How changes in a nanobody alter its predicted grip on the acetylase RimI

The target is ribosomal protein S18 acetylase RimI from Paenibacillus, an enzyme that acetylates a ribosomal protein. The binder is a nanobody, a single antibody domain that reaches its target mainly through three loops, CDR1, CDR2 and CDR3. Residues are numbered sequentially along each chain as shown.

Target sequence: MLRLRKPKRDDPLIYKLIVKELIPQSHLQWDQQQILDDLPDRLGEGVTYVETTRGRFMGFIHVFKHQENLVIDMLAVDSRYQGTGIGSKLLEKAEHYGLLKKCRQSVLLSDYGNEQAKRFYLRHGYHIARFLPSVICYEMTKKL
Starting binder sequence: EVQLVESGGGLVQAGGSLRLSCVASGIRVRLHILAWYRQPPGNERDWVATIPRFGTRYADSVKGRFTVSRDNAKNTLYLQMNSLEPEDTATYYCWDENNGIWGQGTLVTVSS

Backbone model:
């Protein structure tokens, strides 16, 4: 079931997915306690959608508007449910939010070397706009 | 208009510490990918550290000695520099990756 985030219920599970699915792909240094402490503030601007079925937290996406851009801040799907269309469903819902907010394009950072994520976004109409050496990421964009 | 203003540079003995500040206007430091670069005398500008919304990344030459941070309430980026060596002598620049904007720089001189 695709729904809005419920902070008390979902945030511990979102944190677990960040640690499990996002941090290993990142070239950044992450402080797990700092992530836990900052998560409510990071998710407080914009919108977070979650995909869940009874007793199963399958994935989430967090996005916000900055200027004319929909920024895809985080998208993670539990590895047990990857390849089942959950990531596409979350992304499409977030892009619809961007349209309602009058965003002109969607923007994200994809970690260099994460070929699965790069192919996923290319498949959804994103293209690589530039490489950012300081974070070792591609900036990928799509017109909305 | 986006502006970045560095301060806190100066003369310090090897082994000493300095804290650099970069006060931003026209942006929210919370939402941007911000970085420190440095330009040693007679050399090209080198990357030092980056802080996006989460996480940090450091050049190998400064890991364990330098810490990048920000204060969202003061709209300010910081670079805490410890265990300074003469090779750290440079003009230090704040960089906003999102807008491609440099600050004016602050000079750090480390004497032996």
């Amino acid at each position: 079931m695709l729904r809005l985030r419920k902070p008390k219920r979902d945030d511990p599970l979102i944190y677990k997915l960040i640690v499990k699915e996002l941090i290993p792909q990142s070239h950044l240094q992450w402080d797990q306690q700092q992530i836990l402490d900052d998560l409510p503030d990071r998710l407080g601007e914009g919108v977070t959608y979650v995909e869940t079925t009874r007793g199963r937290f399958m994935g989430f996406i967090h996005v916000f508007k900055h200027q004319e851009n929909l920024v895809i801040d985080m998208l993670a799907v539990d590895s047990r449910y990857q390849g089942t269309g959950i990531g596409s469903k979350l992304l499409e819902k977030a892009e619809h939010y961007g349209l309602l907010k009058k965003c002109r394009q969607s923007v994200l950072l994809s970690d260099y070397g994460n070929e699965q994520a790069k192919r996923f976004y290319l498949r959804h109409g994103y293209h690589i706009a530039r490489f950012l050496p300081s974070v070792i990421c591609y900036e990928m964009t799509k017109k909305l | 208009e986006v502006q970045l203003v560095e301060s806190g540079g100066g003369l310090v003995q090897a082994g000493g510490s300095l804290r650099l500040s970069c006060v931003a206007s026209g942006i929210r430091v919370r939402l941007h990918i911000l970085a420190w670069y440095r330009q040693p005398p007679g050399n090209e500008r080198d990357w030092v550290a980056t802080i996006p919304r989460f996480g940090t990344r450091y050049a190998d030459s400064v890991k364990g000695r330098f810490t990048v941070s920000r204060d969202n309430a003061k709209n300010t980026l910081y670079l805490q520099m410890n265990s300074l060596e003469p090779e750290d002598t440079a003009t230090y620049y704040c960089w906003d990756e999102n807008n491609g904007i440099w600050g004016q720089g602050t000079l750090v001189t480390v004497s032996s």

Nothing here was measured: the structures are a model's, and each outcome is a prediction of binding that rests on how the model rated the interface.

The site on the target combines a helix running from Q34 to R42, strand residues such as F64, H66, D73, M74, L109 and R130, and loops around L28 to D31 and P133 to V135. It offers greasy surface beside charged groups. In the starting design, CDR1 residues R28 and R30 formed salt bridges with target E45, while L31 packed against F64. In CDR2, F54 lay against W30, I35 and R42, and R57 reached L28, I136 and the backbone of P133 and S134. In CDR3, E97 paired with R130. Each trial below altered the working design, meaning the best one so far.

Trial 1 combined L31I in CDR1 with Y58E at the end of CDR2, and was expected to leave affinity about where it was. The working design did not change. L31 had packed on target F64; I31 did the same and also met H66. Residue 58 made only slight contact with Q29 before and after. Isoleucine and leucine are similar in size and greasiness, which may be why little shifted.

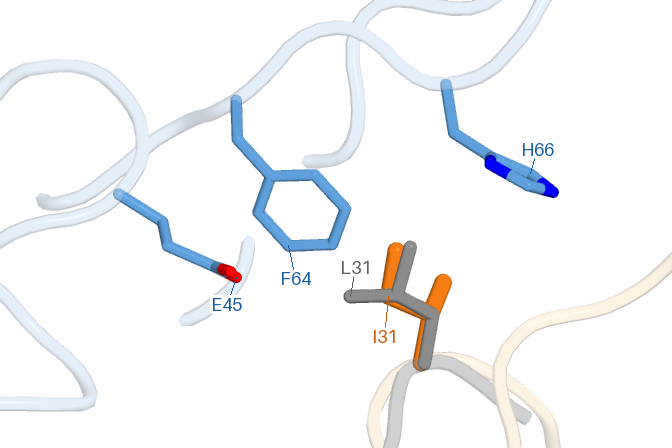
Close-up of L31I, with the old side chain in gray, the new one in orange and target residues E45, F64 and H66 in blue. The close-ups each come from a single predicted structure, whose polar contacts are dashed; a bond that most other predictions lack is treated as absent in the text.

Trial 2 combined R28K and R30M in CDR1 with G100K in CDR3. Together they were expected to enhance affinity, and all three were carried forward. K28 kept the salt bridge with target E45. R30 had also bonded to E45 and to the backbone of D41; M30 instead packed on D41, R42 and E45, and its backbone H-bonded to R42. K100 arrived near R130, a like charge that should not help by itself. The flexible, greasy methionine may suit this surface better than a second arginine, but the trial cannot separate the three changes.

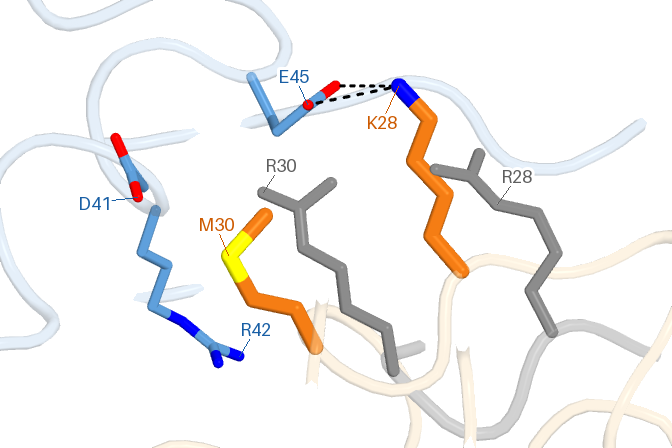
Close-up of R30M and R28K beside target residues D41, R42 and E45.

Trial 3 made one change, I33G in CDR1, and affinity was expected to stay about the same, so I33 was kept. I33 had packed on target L109, and G33, with no side chain, made no steady contact. That contact probably contributed little.

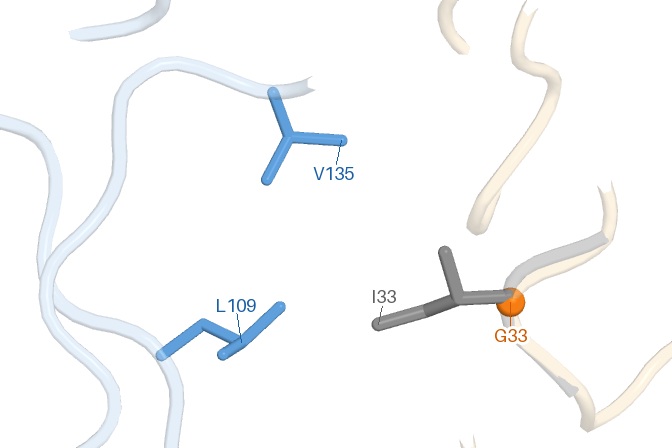
Close-up of I33G near target residues L109 and V135.

Trial 4 changed three CDR2 residues, T50N, R53I and F54Y, and was expected to reduce affinity by a large margin. None was kept. F54 had packed on target W30, I35, L39, R42 and M74; Y54 kept only W30 from that set, adding H-bonds to W30 and D73. N50 swapped V135 for S134, and I53 still packed on R42. Tyrosine's polar hydroxyl may fit poorly where phenylalanine sat among greasy side chains, though the other two changes could share the blame.

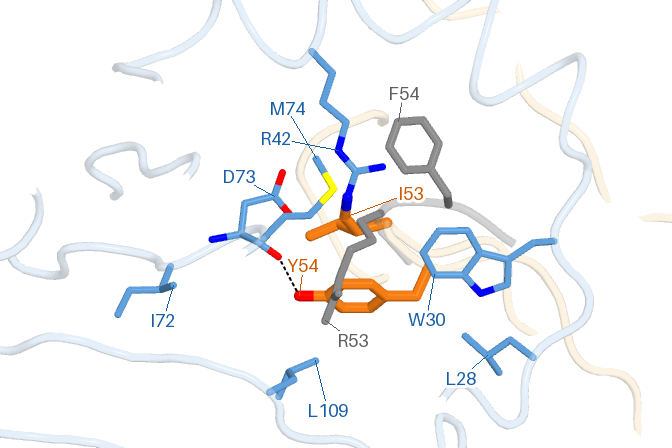
Close-up of F54Y and R53I with target residues L28, W30, R42, I72, D73, M74 and L109.

Trial 5 paired R57N in CDR2 with N99D in CDR3. The pair was expected to enhance affinity and joined the working design. R57 had packed on target L28 and I136 and H-bonded to the backbone of P133 and S134; the shorter N57 kept L28 and the bond to S134. D99 kept the H-bonds N99 had made to H66 and Q67, and packed on H66 as well. An acidic group may suit a histidine, which can carry positive charge, but the gain belongs to the pair.

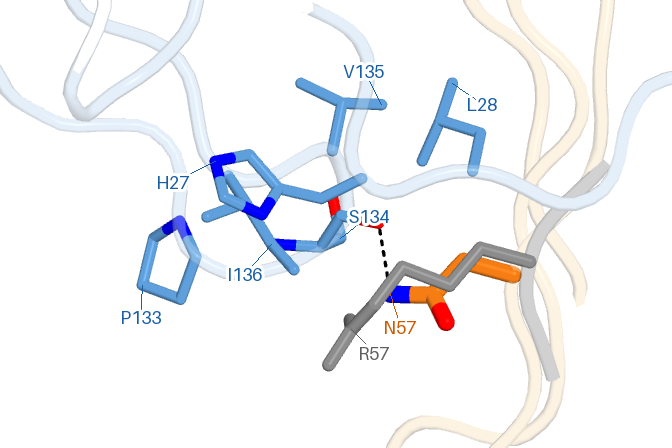
Close-up of R57N with target residues H27, L28, P133, S134, V135 and I136.

Trial 6 brought together L31Y and I33D in CDR1 and F54E in CDR2, and was expected to reduce affinity greatly. The working design stood. Y31 kept the packing on target R42, E45 and F64 and added H-bonds to the backbone of D41, R42 and E45. D33 lost most of its contact with L109. E54 gained a salt bridge with R42 but lost M74 and sat close to D38, a like charge. Placing a negative charge there may have cost more than the salt bridge returned, though three changes came at once.

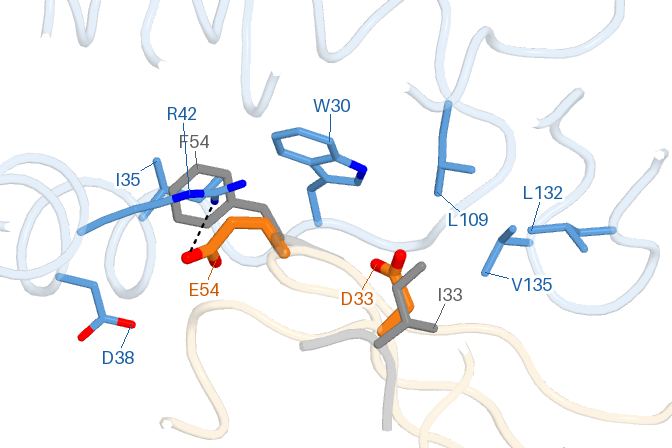
Close-up of F54E and I33D with target residues W30, I35, D38, R42, L109, L132 and V135.

Trial 7 altered CDR2 at three places, P52L, G55F and N57Y, with affinity expected to hold about level. None was carried forward. L52 exchanged target L28 for L109 while keeping V135. F55 packed on I23, S26, L28 and W30, where G55 had made only slight contact. Y57 gained V135 but lost the H-bond to the backbone of S134, and F54 no longer packed on W30. The new greasy contacts may simply have offset what was lost.

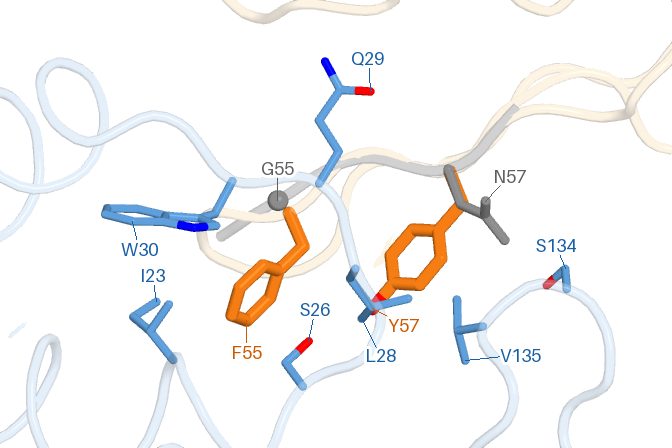
Close-up of N57Y and G55F with target residues I23, S26, L28, Q29, W30, S134 and V135.

Trial 8 joined L31R in CDR1 to N57F in CDR2, and a large reduction in affinity was expected. Both were dropped. R31 formed a salt bridge with target E45 and an H-bond to the backbone of R42, but lost L31's packing on R42. F57 packed on L28, S134 and I136, giving up N57's H-bond to S134. A charged side chain beside F64 may be poorly placed despite its new partner, although N57F came with it.

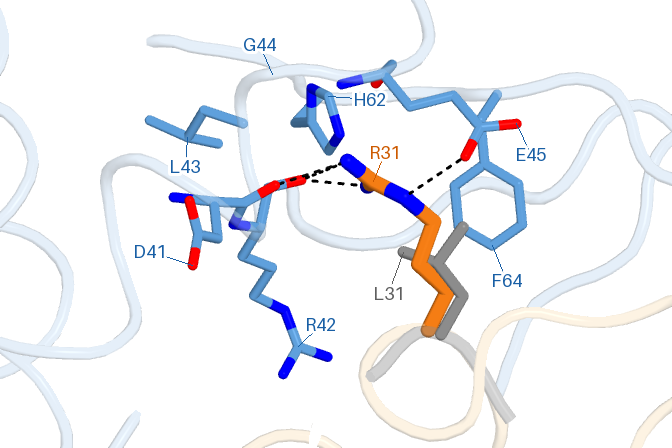
Close-up of L31R with target residues D41, R42, L43, G44, E45, H62 and F64.

Trial 9 tested I33M alone, and it was expected to make almost no difference to affinity. I33 stayed. M33 packed on target L109, as I33 had, and added V135, while H32, T50 and E97 each lost a packing contact elsewhere. With I33G also neutral, this position seems to carry little weight.

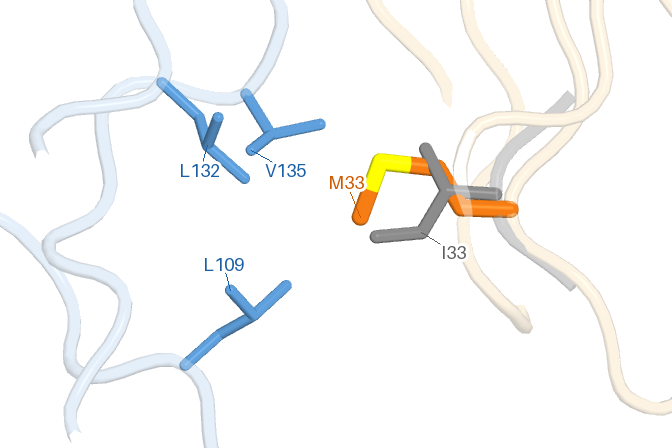
Close-up of I33M with target residues L109, L132 and V135.

Trial 10 put M30L and L31I side by side in CDR1, and affinity was expected to remain about the same. The working design kept M30 and L31. L30 still packed on target D41 and R42, added D38, and retained the backbone H-bond to R42. I31 kept the packing on R42, E45 and F64. Both swaps exchange one greasy side chain for another of similar size, which fits the flat result.

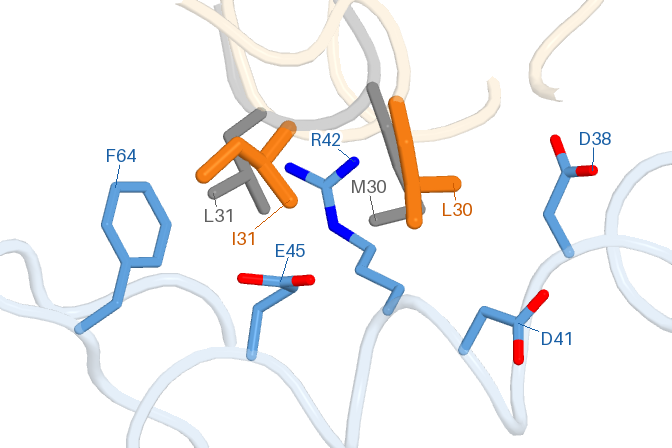
Close-up of M30L and L31I with target residues D38, D41, R42, E45 and F64.

Trial 11 made the single change L31A, which was expected to reduce affinity by a large amount. L31 was retained. It had packed on target R42, E45 and F64; A31 reached only F64. Because this change stood alone, the loss can be assigned to it, and alanine is probably too small to fill the space.

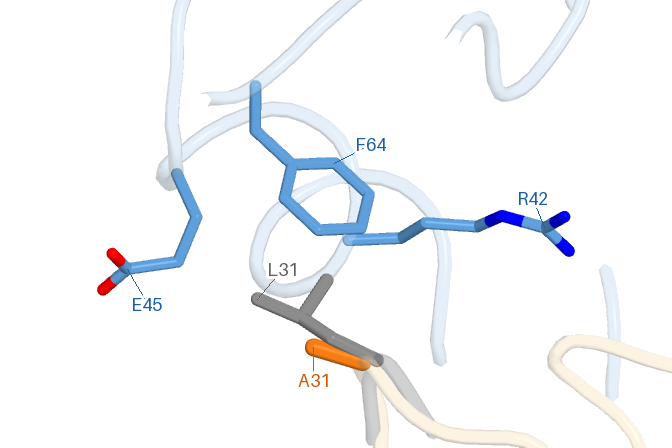
Close-up of L31A with target residues R42, E45 and F64.

Trial 12 combined R53T and F54V in CDR2 with K100R in CDR3, and was expected to reduce affinity. All three were set aside. V54 kept target W30 and I35 but lost R42 and M74. T53 replaced packing on R42 and M74 with an H-bond to R42. R100 stayed close to R130, like charge against like, just as K100 had. The smaller side chain at 54 may explain the loss, but it was not tested alone.

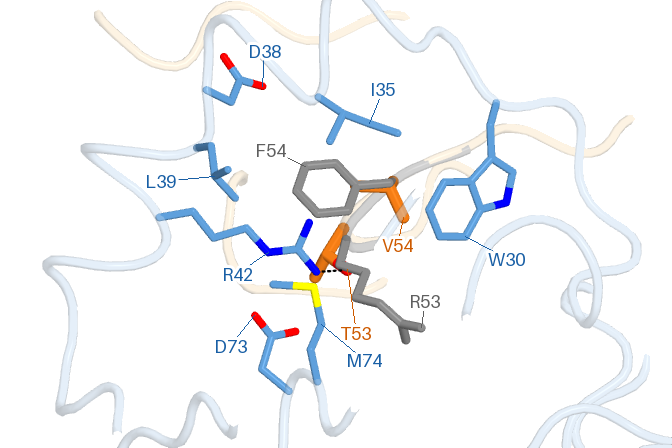
Close-up of F54V and R53T with target residues W30, I35, D38, L39, R42, D73 and M74.

Trial 13 changed only P52V in CDR2. It was expected to enhance affinity, and V52 entered the working design. P52 had packed on target L28 and V135; V52 kept V135 alone, while R53 gained packing on D73 and T50 lost S134. The contacts do not explain this gain.

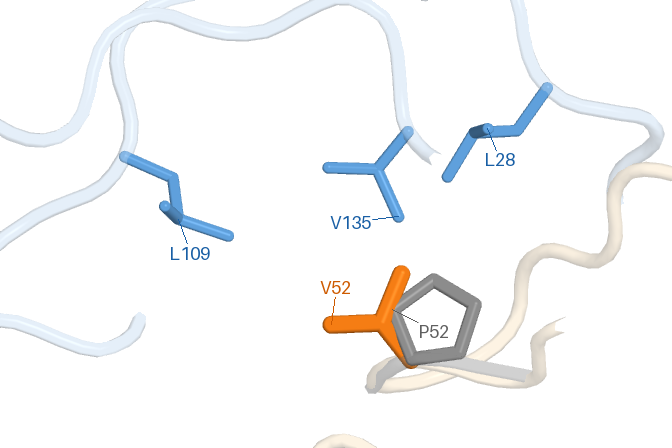
Close-up of P52V with target residues L28, L109 and V135.

Trial 14 tried R53K by itself, and affinity was expected to stay much as it was. R53 remained. It had packed on target R42, D73 and M74; K53 packed on R42 and H-bonded to the backbone of D73. The positive charge was preserved, in keeping with the small effect.

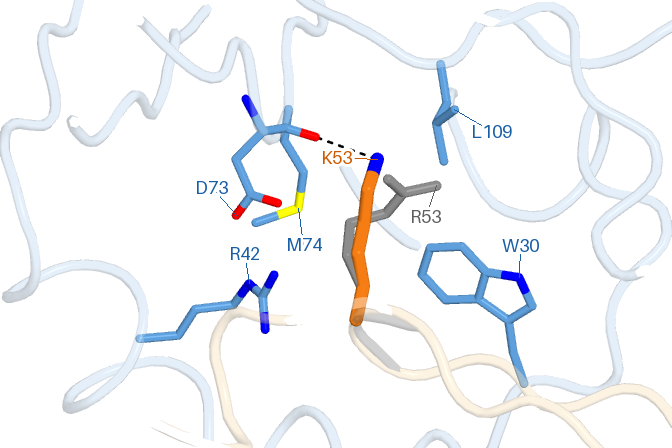
Close-up of R53K with target residues W30, R42, D73, M74 and L109.

Trial 15 grouped L31Y in CDR1 with I51T and R53H in CDR2, and was expected to reduce affinity. The working design was left alone. Y31 kept all of L31's packing and added H-bonds to the backbone of target D41 and R42. T51 lost a slight contact with Q34, and H53 traded its packing for H-bonds to D73. More H-bonds did not bring a better prediction, and the contacts do not show which change was at fault.

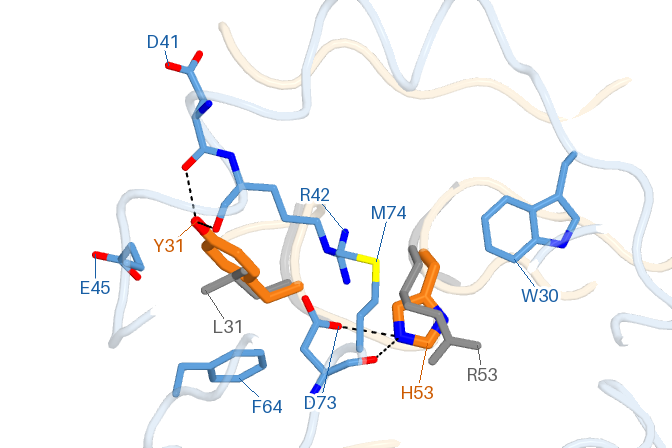
Close-up of L31Y and R53H with target residues W30, D41, R42, E45, F64, D73 and M74.

Trial 16 made R53G alone, and it was expected to leave affinity nearly unchanged, so R53 stayed. Its packing on target R42, D73 and M74 shrank to a slight touch on R42. Those contacts therefore seem to add little to the prediction.

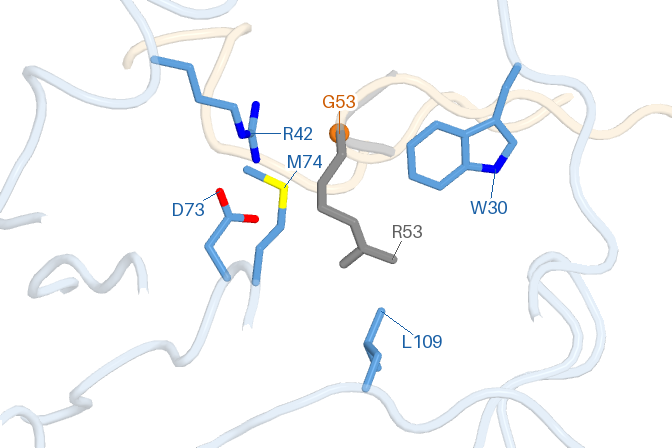
Close-up of R53G with target residues W30, R42, D73, M74 and L109.

The best design overall was the one reached in trial 13, carrying R28K, R30M, P52V, R57N, N99D and G100K. Its affinity was expected to be greatly enhanced over the start, and the model was confident of its interface.

Final binder sequence: EVQLVESGGGLVQAGGSLRLSCVASGIKVMLHILAWYRQPPGNERDWVATIVRFGTNYADSVKGRFTVSRDNAKNTLYLQMNSLEPEDTATYYCWDENDKIWGQGTLVTVSS

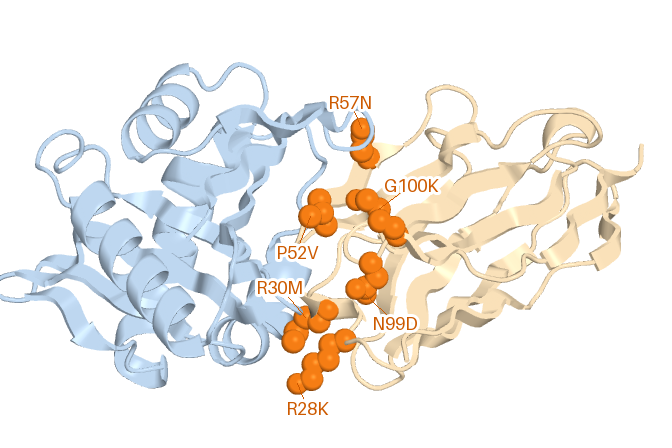
The whole final complex, with the target in pale blue, the binder in pale orange and the side chains that differ from the start as orange spheres.

For this target, the predictions favor a greasy side chain of leucine's size at position 31, facing R42, E45 and F64. Isoleucine was tolerated in two pairings, alanine alone was strongly unfavorable, and arginine and tyrosine appeared only in losing combinations. They also favor keeping phenylalanine at 54, against W30, I35, L39 and M74: tyrosine, glutamate and valine all came with losses, though never alone. Position 30 accepted methionine or leucine beside D41 and R42, and lysine at 28 kept the salt bridge with E45.

Valine at 52 is the one gain a single change isolates. Asparagine at 57 and aspartate at 99, which faces H66 and Q67, were favored as a pair. Lysine at 100 came with a winning group, yet its closeness to R130 offers no reason for it. Positions 33 and 53 look forgiving, since even glycine was neutral at each. E97, paired with R130, was never varied, so its importance is untested. What the predictions advise against most clearly is shrinking residue 31; with less certainty, they also warn against placing charge at 31 or 54, or trading greasy packing there for extra H-bonds.